Researcher: The target is a conserved domain protein from Clostridium: MAKQFVEGNKYVFSAKKFKNQCRKDGISIKSITWYKSIDGRLVKTKDEFSGVCDGLYIDRSWCKCIENNQVRL

The starting nanobody, numbered sequentially along its chain, is: QVQLQESGGGLVQPGGSLRLSCAASGFTSSNSVDSWVRQAPGKGLEVVSDIFALMGNTYYADSVRGRFTISRDNAKNTLYLQMNSLKPEDTAVYYCAKQDLSRRSPLKFYRGPGTQVTVSS

Modelled complex:
């Protein structure tokens, strides 16, 4: 089950998670460096699976949760 | 089918300027990272510059910062690289690349055949 953004939590873009996801999917990243330029930057959530980081729509699987504010019910 | 075609390369003296163009057809995503990538003789690939197509944020390699400018013309679906103050070290084949991030999974990558830039006296 694909991870979702959780309302109230804070996320950052993770170069490590992006690279790991590319490896899982068989995608070469040898000619790609933009992910290093936005590493660690704050993600503004857009919907359950997408966020905005530095003007780019990015996937939840490329993000690390840095602050868990979820209220259990 | 996505097709990318670079143009504007050539022979130029040190200190000169060139403007590269990349015409794109069949590419419709607004959430893309557009890039110029170069390969100097006997060297690996170097990403020269990126532009995030949606909001226009730009990034440059240290070797070209302040001399090169990446830009887009959305109406013409065309990517540009303005290269000023050219040095012999800038001699390379320059490729335009597009990375489609419109899906949840990792990107689709497209690259043109390249255009030669030679900076020499």
């Amino acid at each position: 089950m694909a991870k979702q953004f959780v309302e109230g939590n804070k996320y950052v873009f993770s170069a490590k998670k992006f690279k790991n996801q590319c490896r899982k999917d068989g995608i070469s990243i040898k000619s790609i460096t933009w992910y290093k330029s936005i590493d660690g930057r704050l993600v503004k959530t857009k919907d359950e699976f997408s966020g905005v980081c530095d003007g780019l729509y990015i996937d939840r699987s490329w993000c690390k949760c840095i602050e868990n504010n979820q209220v259990r019910l | 089918q996505v097709q990318l075609q670079e143009s504007g390369g050539g022979l130029v003296q040190p200190g000169g300027s060139l403007r590269l163009s990349c015409a794109a057809s069949g590419f419709t995503s607004s959430n893309s990272v557009d890039s110029w990538v170069r390969q100097a003789p006997g060297k690996g690939l170097e990403v020269v510059s990126d532009i995030f197509a949606l909001m226009g944020n730009t990034y440059y390699a240290d070797s070209v910062r302040g001399r090169f400018t990446i830009s887009r013309d959305n109406a013409k679906n065309t990517l540009y690289l303005q290269m000023n103050s050219l040095k012999p070290e800038d001699t390379a084949v320059y490729y335009c690349a597009k990375q489609d991030l419109s899906r949840r999974s990792p990107l689709k990558f497209y690259r043109g055949p390249g255009t030669q830039v030679t900076v020499s006296s």

Modeller: All structures and binding effects here are computed predictions, not experimental measurements.

Researcher: Does D50G+F52W+P106H reduce binding to the target?

Modeller: Yes, predicted binding falls sharply. In the starting design, our reference, binder Asp50 and Phe52 meet target Trp34, Phe52 also reaches Ile38 and Leu56, and binder Pro106 touches target Asp25. The variant cannot be placed reliably, and no single mutation can be blamed.

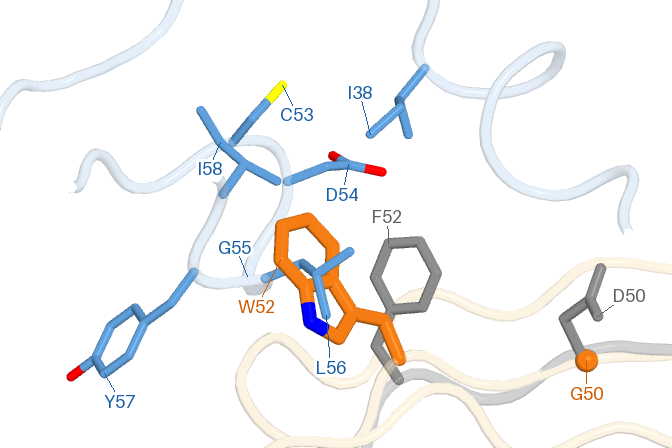
F52W and D50G are overlaid on the reference pose near target Ile38 and Leu56, with old side chains gray, new ones orange and target residues blue. In every panel, a dashed line is a polar contact in that particular model; only those that persist from model to model count as bonds in the text.

Researcher: Tell me whether Y59W affects binding.

Modeller: It seems to: modelled binding weakens greatly, leaving no dependable pose. Binder Tyr59 rests against target Ser37 and hydrogen-bonds to Asp54. Tryptophan is bulkier and lacks the hydroxyl, so it probably cannot reproduce that arrangement.

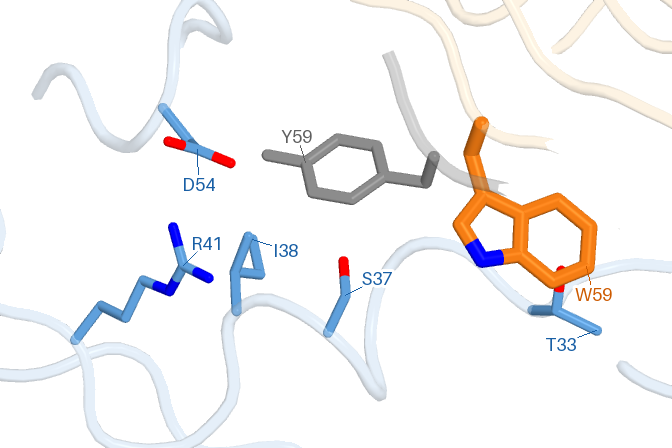
Y59W is shown with target Ser37, Ile38 and Asp54.

Researcher: Could L107R weaken the interaction?

Modeller: Yes, it is predicted to weaken it severely. Binder Leu107, in CDR3, lies against target Phe18. The variant's placement is uncertain, but a charged side chain plausibly suits this nonpolar spot poorly.

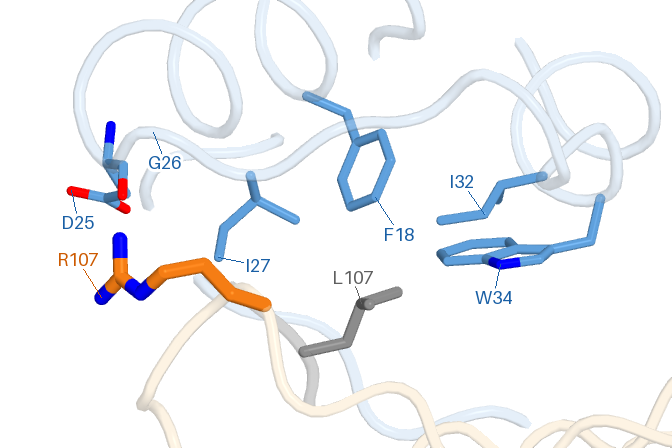
L107R is overlaid on the reference pose near target Phe18, Asp25 and Ile27.

Researcher: Does L101I reduce binding?

Modeller: No, predicted binding increases, and this variant becomes the reference. Like leucine, isoleucine contacts target Trp34, Leu56 and Trp62, so its different branching may simply fit better. Binder Tyr59 gains target Ile38 and binder Leu107 gains Ile27, while binder Val47 and Pro106 ease away from target Ser31 and Asp25, respectively.

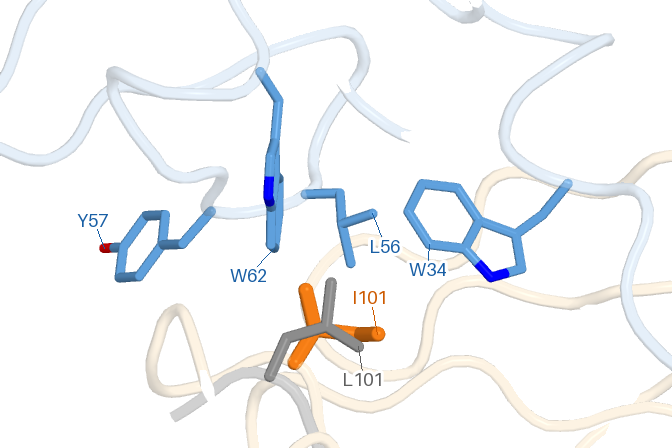
L101I is shown with target Trp34, Leu56 and Trp62.

Researcher: Tell me whether D100S affects binding.

Modeller: It seems to: computed binding is far weaker, with no trustworthy pose. Binder Asp100 has no steady target contact, so the contacts don't explain this.

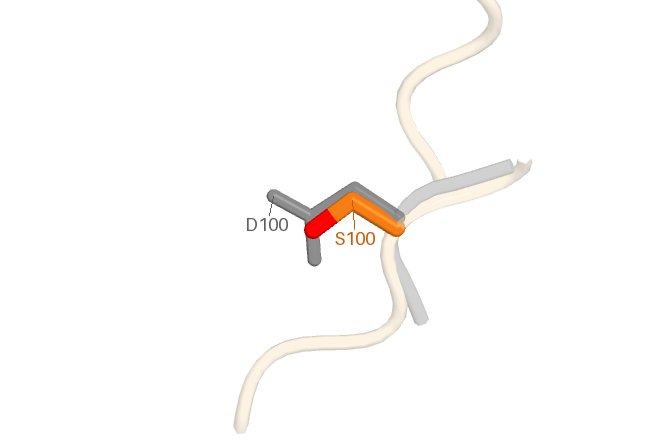
D100S is shown with no target residue close enough to draw.

Researcher: Could N31P+S105R+P106T weaken the interaction?

Modeller: Yes, a large loss is predicted, and the binding geometry becomes uncertain. Binder Asn31 hydrogen-bonds to the backbone of target Tyr57, which proline's side chain cannot do. Binder Ser105 and Pro106 only graze the target around Ile27, though any of these mutations could contribute.

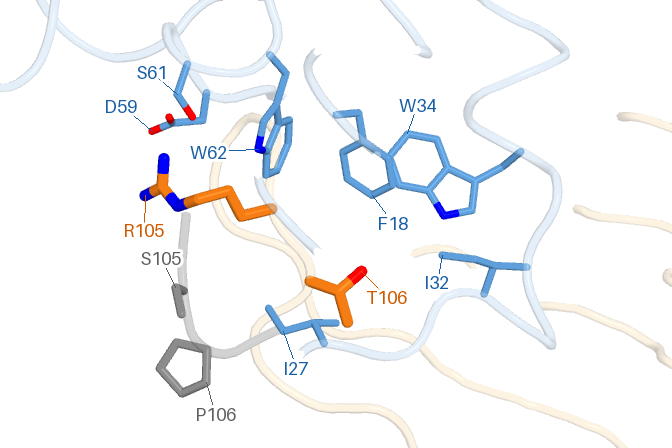
S105R and P106T are overlaid on the reference pose with target Phe18, Ile27 and Trp62.

Researcher: Does Y59N reduce binding?

Modeller: Yes, modelled binding drops steeply, and no clear pose emerges. Asparagine can hydrogen-bond, but is probably too short to reach target Asp54 while covering Ser37 and Ile38. Together with Y59W, this suggests tyrosine's shape and hydroxyl both matter.

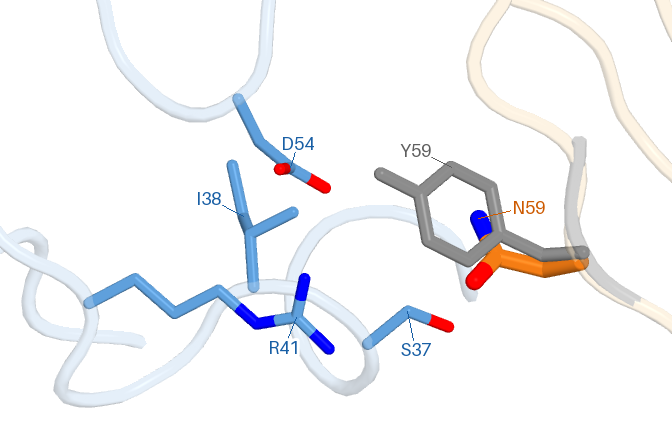
Y59N is overlaid on the reference pose near target Ser37, Ile38 and Asp54.

Researcher: Tell me whether M55E affects binding.

Modeller: It seems to: predicted binding weakens. Glutamate keeps methionine's contact with target Gly55, but binder Phe109 loses target Ile32. A negative charge near target Asp54 may be unfavorable.

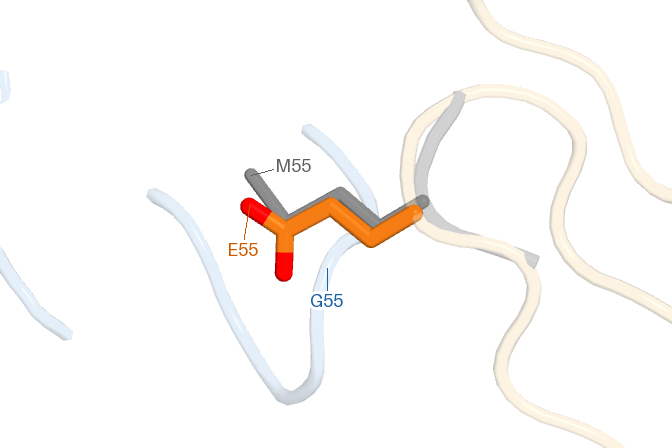
M55E is shown with target Gly55.

Researcher: Could Q99M weaken the interaction?

Modeller: Unlikely; it is predicted to strengthen it, and joins L101I in the reference. Binder Gln99 touches target Ile32 and hydrogen-bonds to Trp34. Methionine gives up that bond but nestles among target Phe18, Ile27, Ile32 and Trp34, a hydrophobic patch that probably suits it better. Elsewhere, binder framework residues Val37 and Val47 pick up target Ser31, and binder Ser105 bonds to target Gln21. Binder Asn57 loses a hydrogen bond to target Asp54, and binder Leu107 leaves Ile27.

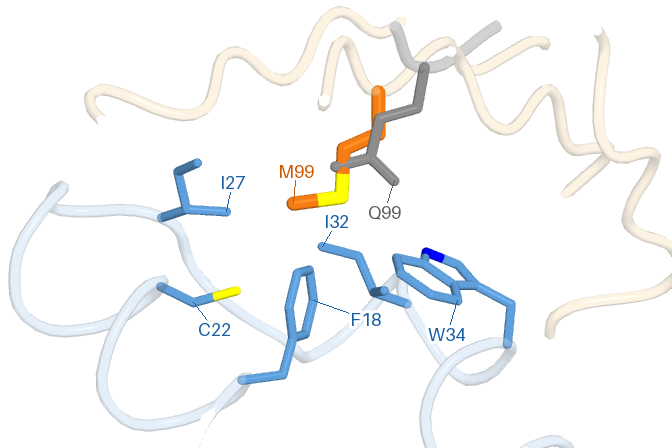
Q99M is shown with target Phe18, Ile27, Ile32 and Trp34.

Researcher: Does S105R alone reduce binding?

Modeller: No, predicted binding holds, and the reference stays. Serine's hydrogen bonds to target Gln21 and Asp25 disappear, arginine finds no lasting partner, and binder Arg104 loses target Asp59. Those contacts apparently add little.

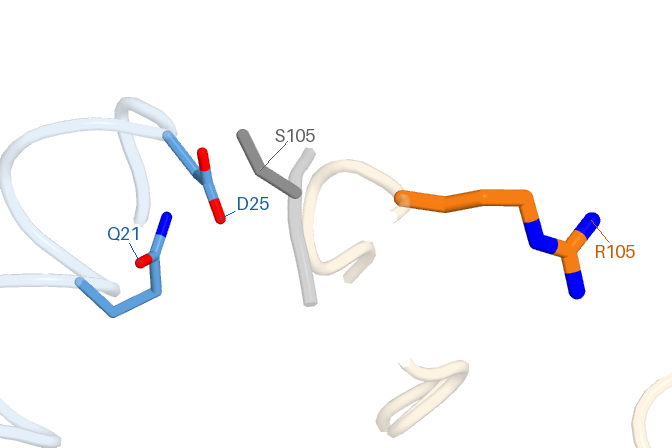
S105R is shown with target Gln21 and Asp25.

Researcher: Tell me whether N31I affects binding.

Modeller: It seems to: computed binding weakens greatly. Isoleucine still touches target Tyr57 but cannot hydrogen-bond to its backbone, a likely cause. Binder Val33, Val37 and Phe52 also lose target Leu56, Ser31 and Ile38, respectively. New contacts from CDR3 to target Tyr57, Phe49 and Asp25 don't compensate.

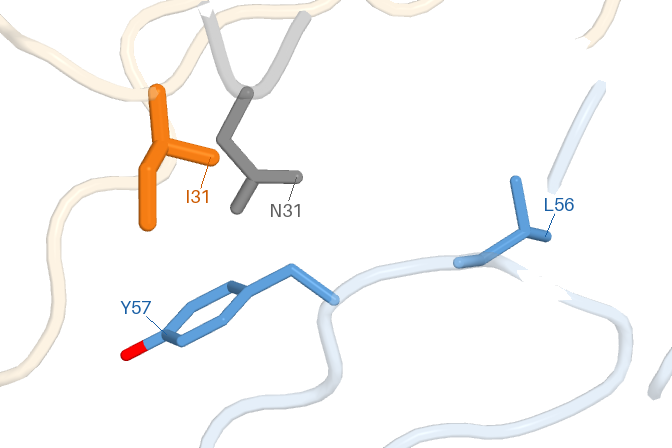
N31I is shown with target Leu56 and Tyr57.

Researcher: Could L54I+N57Q+M99Y weaken the interaction?

Modeller: Yes, the predicted loss is large, with no reliable placement. In the reference, binder Leu54 leans on target Tyr57, binder Asn57 bonds to target Asp54's backbone, and binder Met99 occupies the hydrophobic patch. Tyrosine might crowd that patch, but the effects cannot be separated.

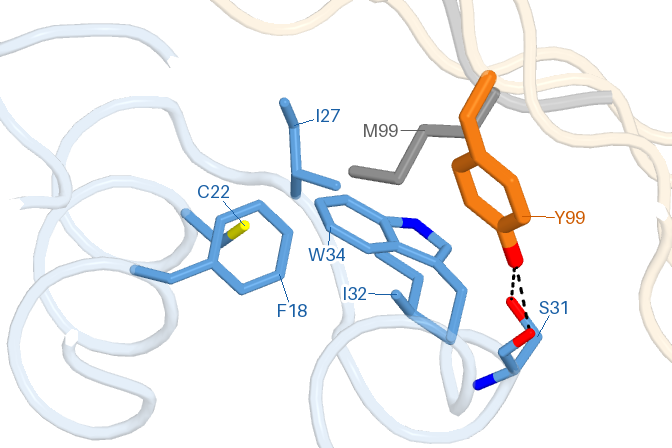
M99Y is shown with target Phe18, Ile27, Ile32 and Trp34.

Researcher: Does R104F reduce binding?

Modeller: No, modelled binding stays about level, so the reference keeps arginine. Phenylalanine trades contact with target Asp59 for the aromatic Phe49. Binder Arg103 gains a hydrogen bond to target Ser50, while binder Ser105 loses its bonds to Gln21 and Asp25. These changes may cancel.

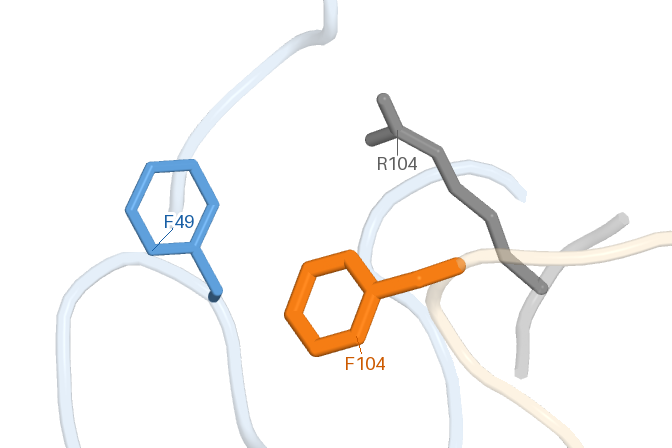
R104F is shown near target Phe49, with the reference binder overlaid on the variant's pose.

Researcher: Tell me whether S105G affects binding.

Modeller: It doesn't appear to in the predictions, and the reference is unchanged. The hydrogen bonds to target Gln21 and Asp25 again seem dispensable. Binder Arg104 leaves target Asp59, while binder Arg103 and Leu107 gain target Ser50 and Asp25, respectively.

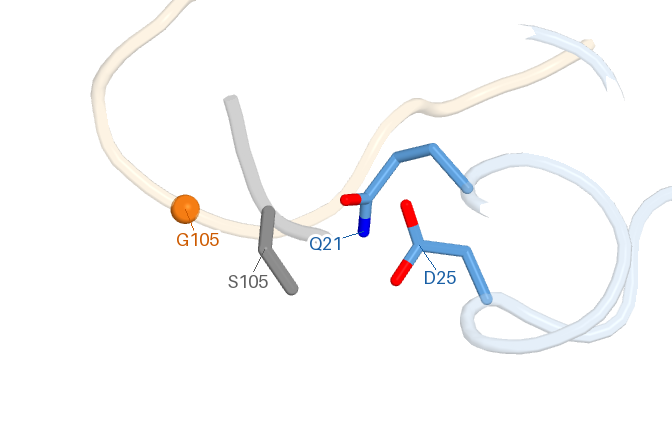
S105G is shown with target Gln21 and Asp25.

Researcher: Could M55S+N57T+D100S weaken the interaction?

Modeller: Unlikely; it is predicted to strengthen it greatly, and all three mutations enter the reference. Binder Ser55 still touches target Gly55, binder Thr57 keeps the bond to target Asp54's backbone, and binder Ser100 makes no steady contact. Elsewhere, binder Arg103 forms salt bridges with target Asp47 and Glu48, and binder Arg104 shifts from Asp59 to Phe49. Binder Met99 and Ile101 lose target Ile32 and Trp34, respectively.

Removing the binder's Asp100 might free Arg103 to reach that acidic pair. Yet D100S alone fares very badly in an earlier reference, so its effect seems to depend on context, and the credit belongs to the combination.

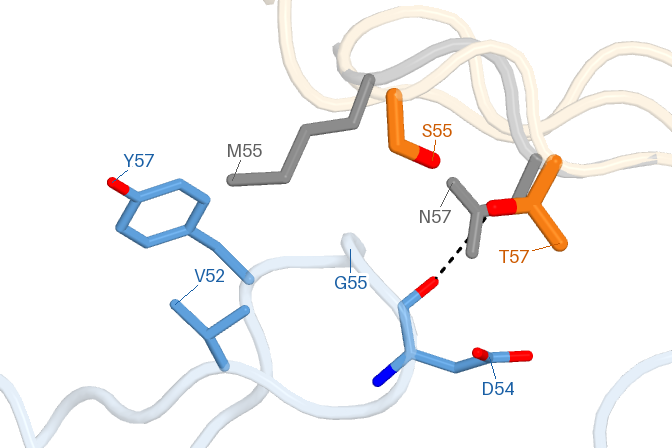
M55S and N57T are shown with target Asp54, Gly55 and Tyr57.

Researcher: Does F52M reduce binding?

Modeller: Yes, predicted binding falls heavily, without a settled pose. Binder Phe52 sits against target Trp34, Ile38, Asp54 and Leu56. Methionine is also hydrophobic, but its flexible chain probably cannot replace a broad, rigid ring.

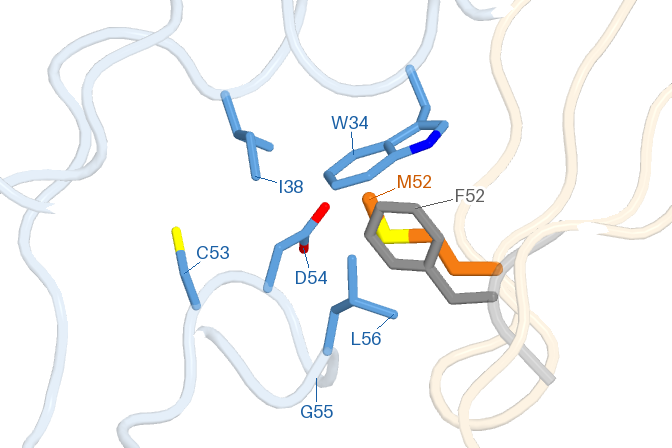
F52M is shown with target Trp34, Ile38, Asp54 and Leu56.

Researcher: Tell me whether R104W+P106H+K108M affects binding.

Modeller: It seems to: modelled binding is much weaker. Tryptophan loses arginine's contact with target Phe49 and only brushes Asp59. Binder Pro106 and Lys108 skim the target, and their replacements make no steady contact. Binder Arg103 also loses its salt bridge to target Glu48, which may contribute, though the responsible mutation is unclear.

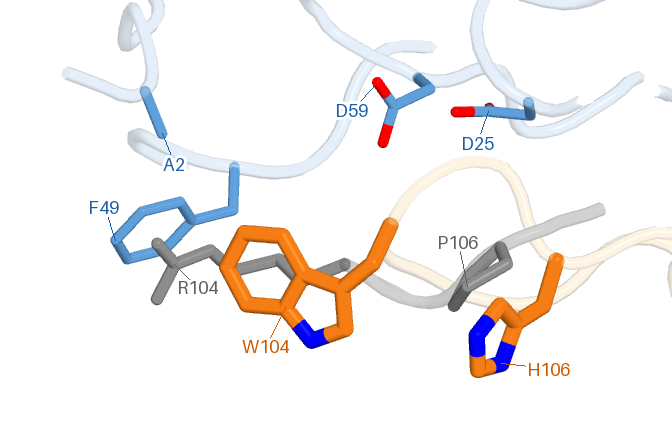
R104W and P106H are shown with target Asp25, Phe49 and Asp59.

Researcher: Could D50S+S55I+Y59L weaken the interaction?

Modeller: Yes, a severe loss is expected, and the pose is unresolved. These mutations alter the binder's contacts with target Trp34, Gly55 and Ser37, and remove the hydroxyl available to target Asp54. Losing binder Tyr59 is a plausible cause, given Y59W and Y59N, but it isn't isolated here.

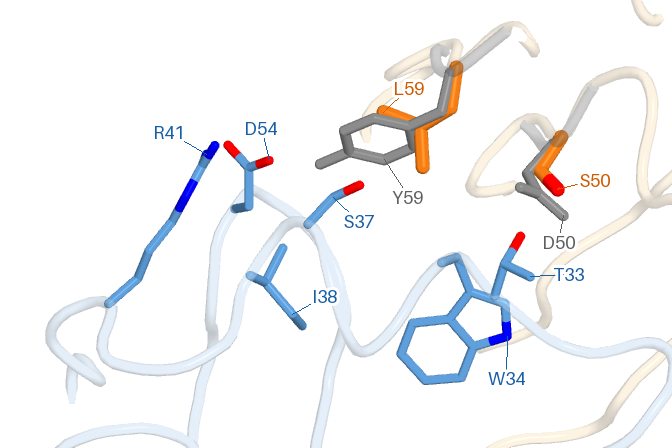
Y59L and D50S are overlaid on the reference pose near target Trp34, Ser37 and Asp54.

Researcher: Which variant ranks best overall?

Modeller: The one carrying M55S+N57T+Q99M+D100S+L101I, predicted to bind far better than the start: QVQLQESGGGLVQPGGSLRLSCAASGFTSSNSVDSWVRQAPGKGLEVVSDIFALSGTTYYADSVRGRFTISRDNAKNTLYLQMNSLKPEDTAVYYCAKMSISRRSPLKFYRGPGTQVTVSS

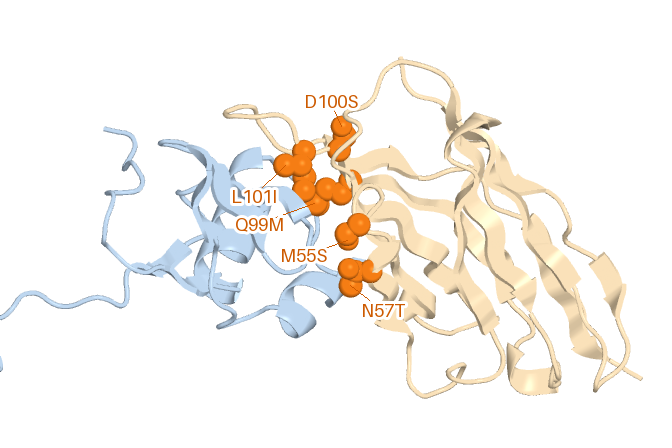
The final complex shows the target in pale blue and the binder in pale orange, with side chains that differ from the start as orange spheres.

Researcher: What does this target want from a binder?

Modeller: The predictions favor well-fitted hydrophobic side chains: binder Phe52 against target Trp34, Ile38 and Leu56, binder Ile101 against Leu56 and Trp62, and binder Met99 and Leu107 against Phe18.

Around these, they favor hydrogen bonds from binder Asn31 to target Tyr57's backbone, and from binder Tyr59 and Thr57 to target Asp54. Binder Arg103 pairs with target Asp47 and Glu48 when the binder carries Ser55, Thr57 and Ser100 together.

Binder position 105 tolerates arginine or glycine, and 104 tolerates phenylalanine. The predictions disfavor replacing the binder's Asn31, Phe52 or Tyr59, putting arginine at 107 or glutamate at 55, and introducing D100S on its own.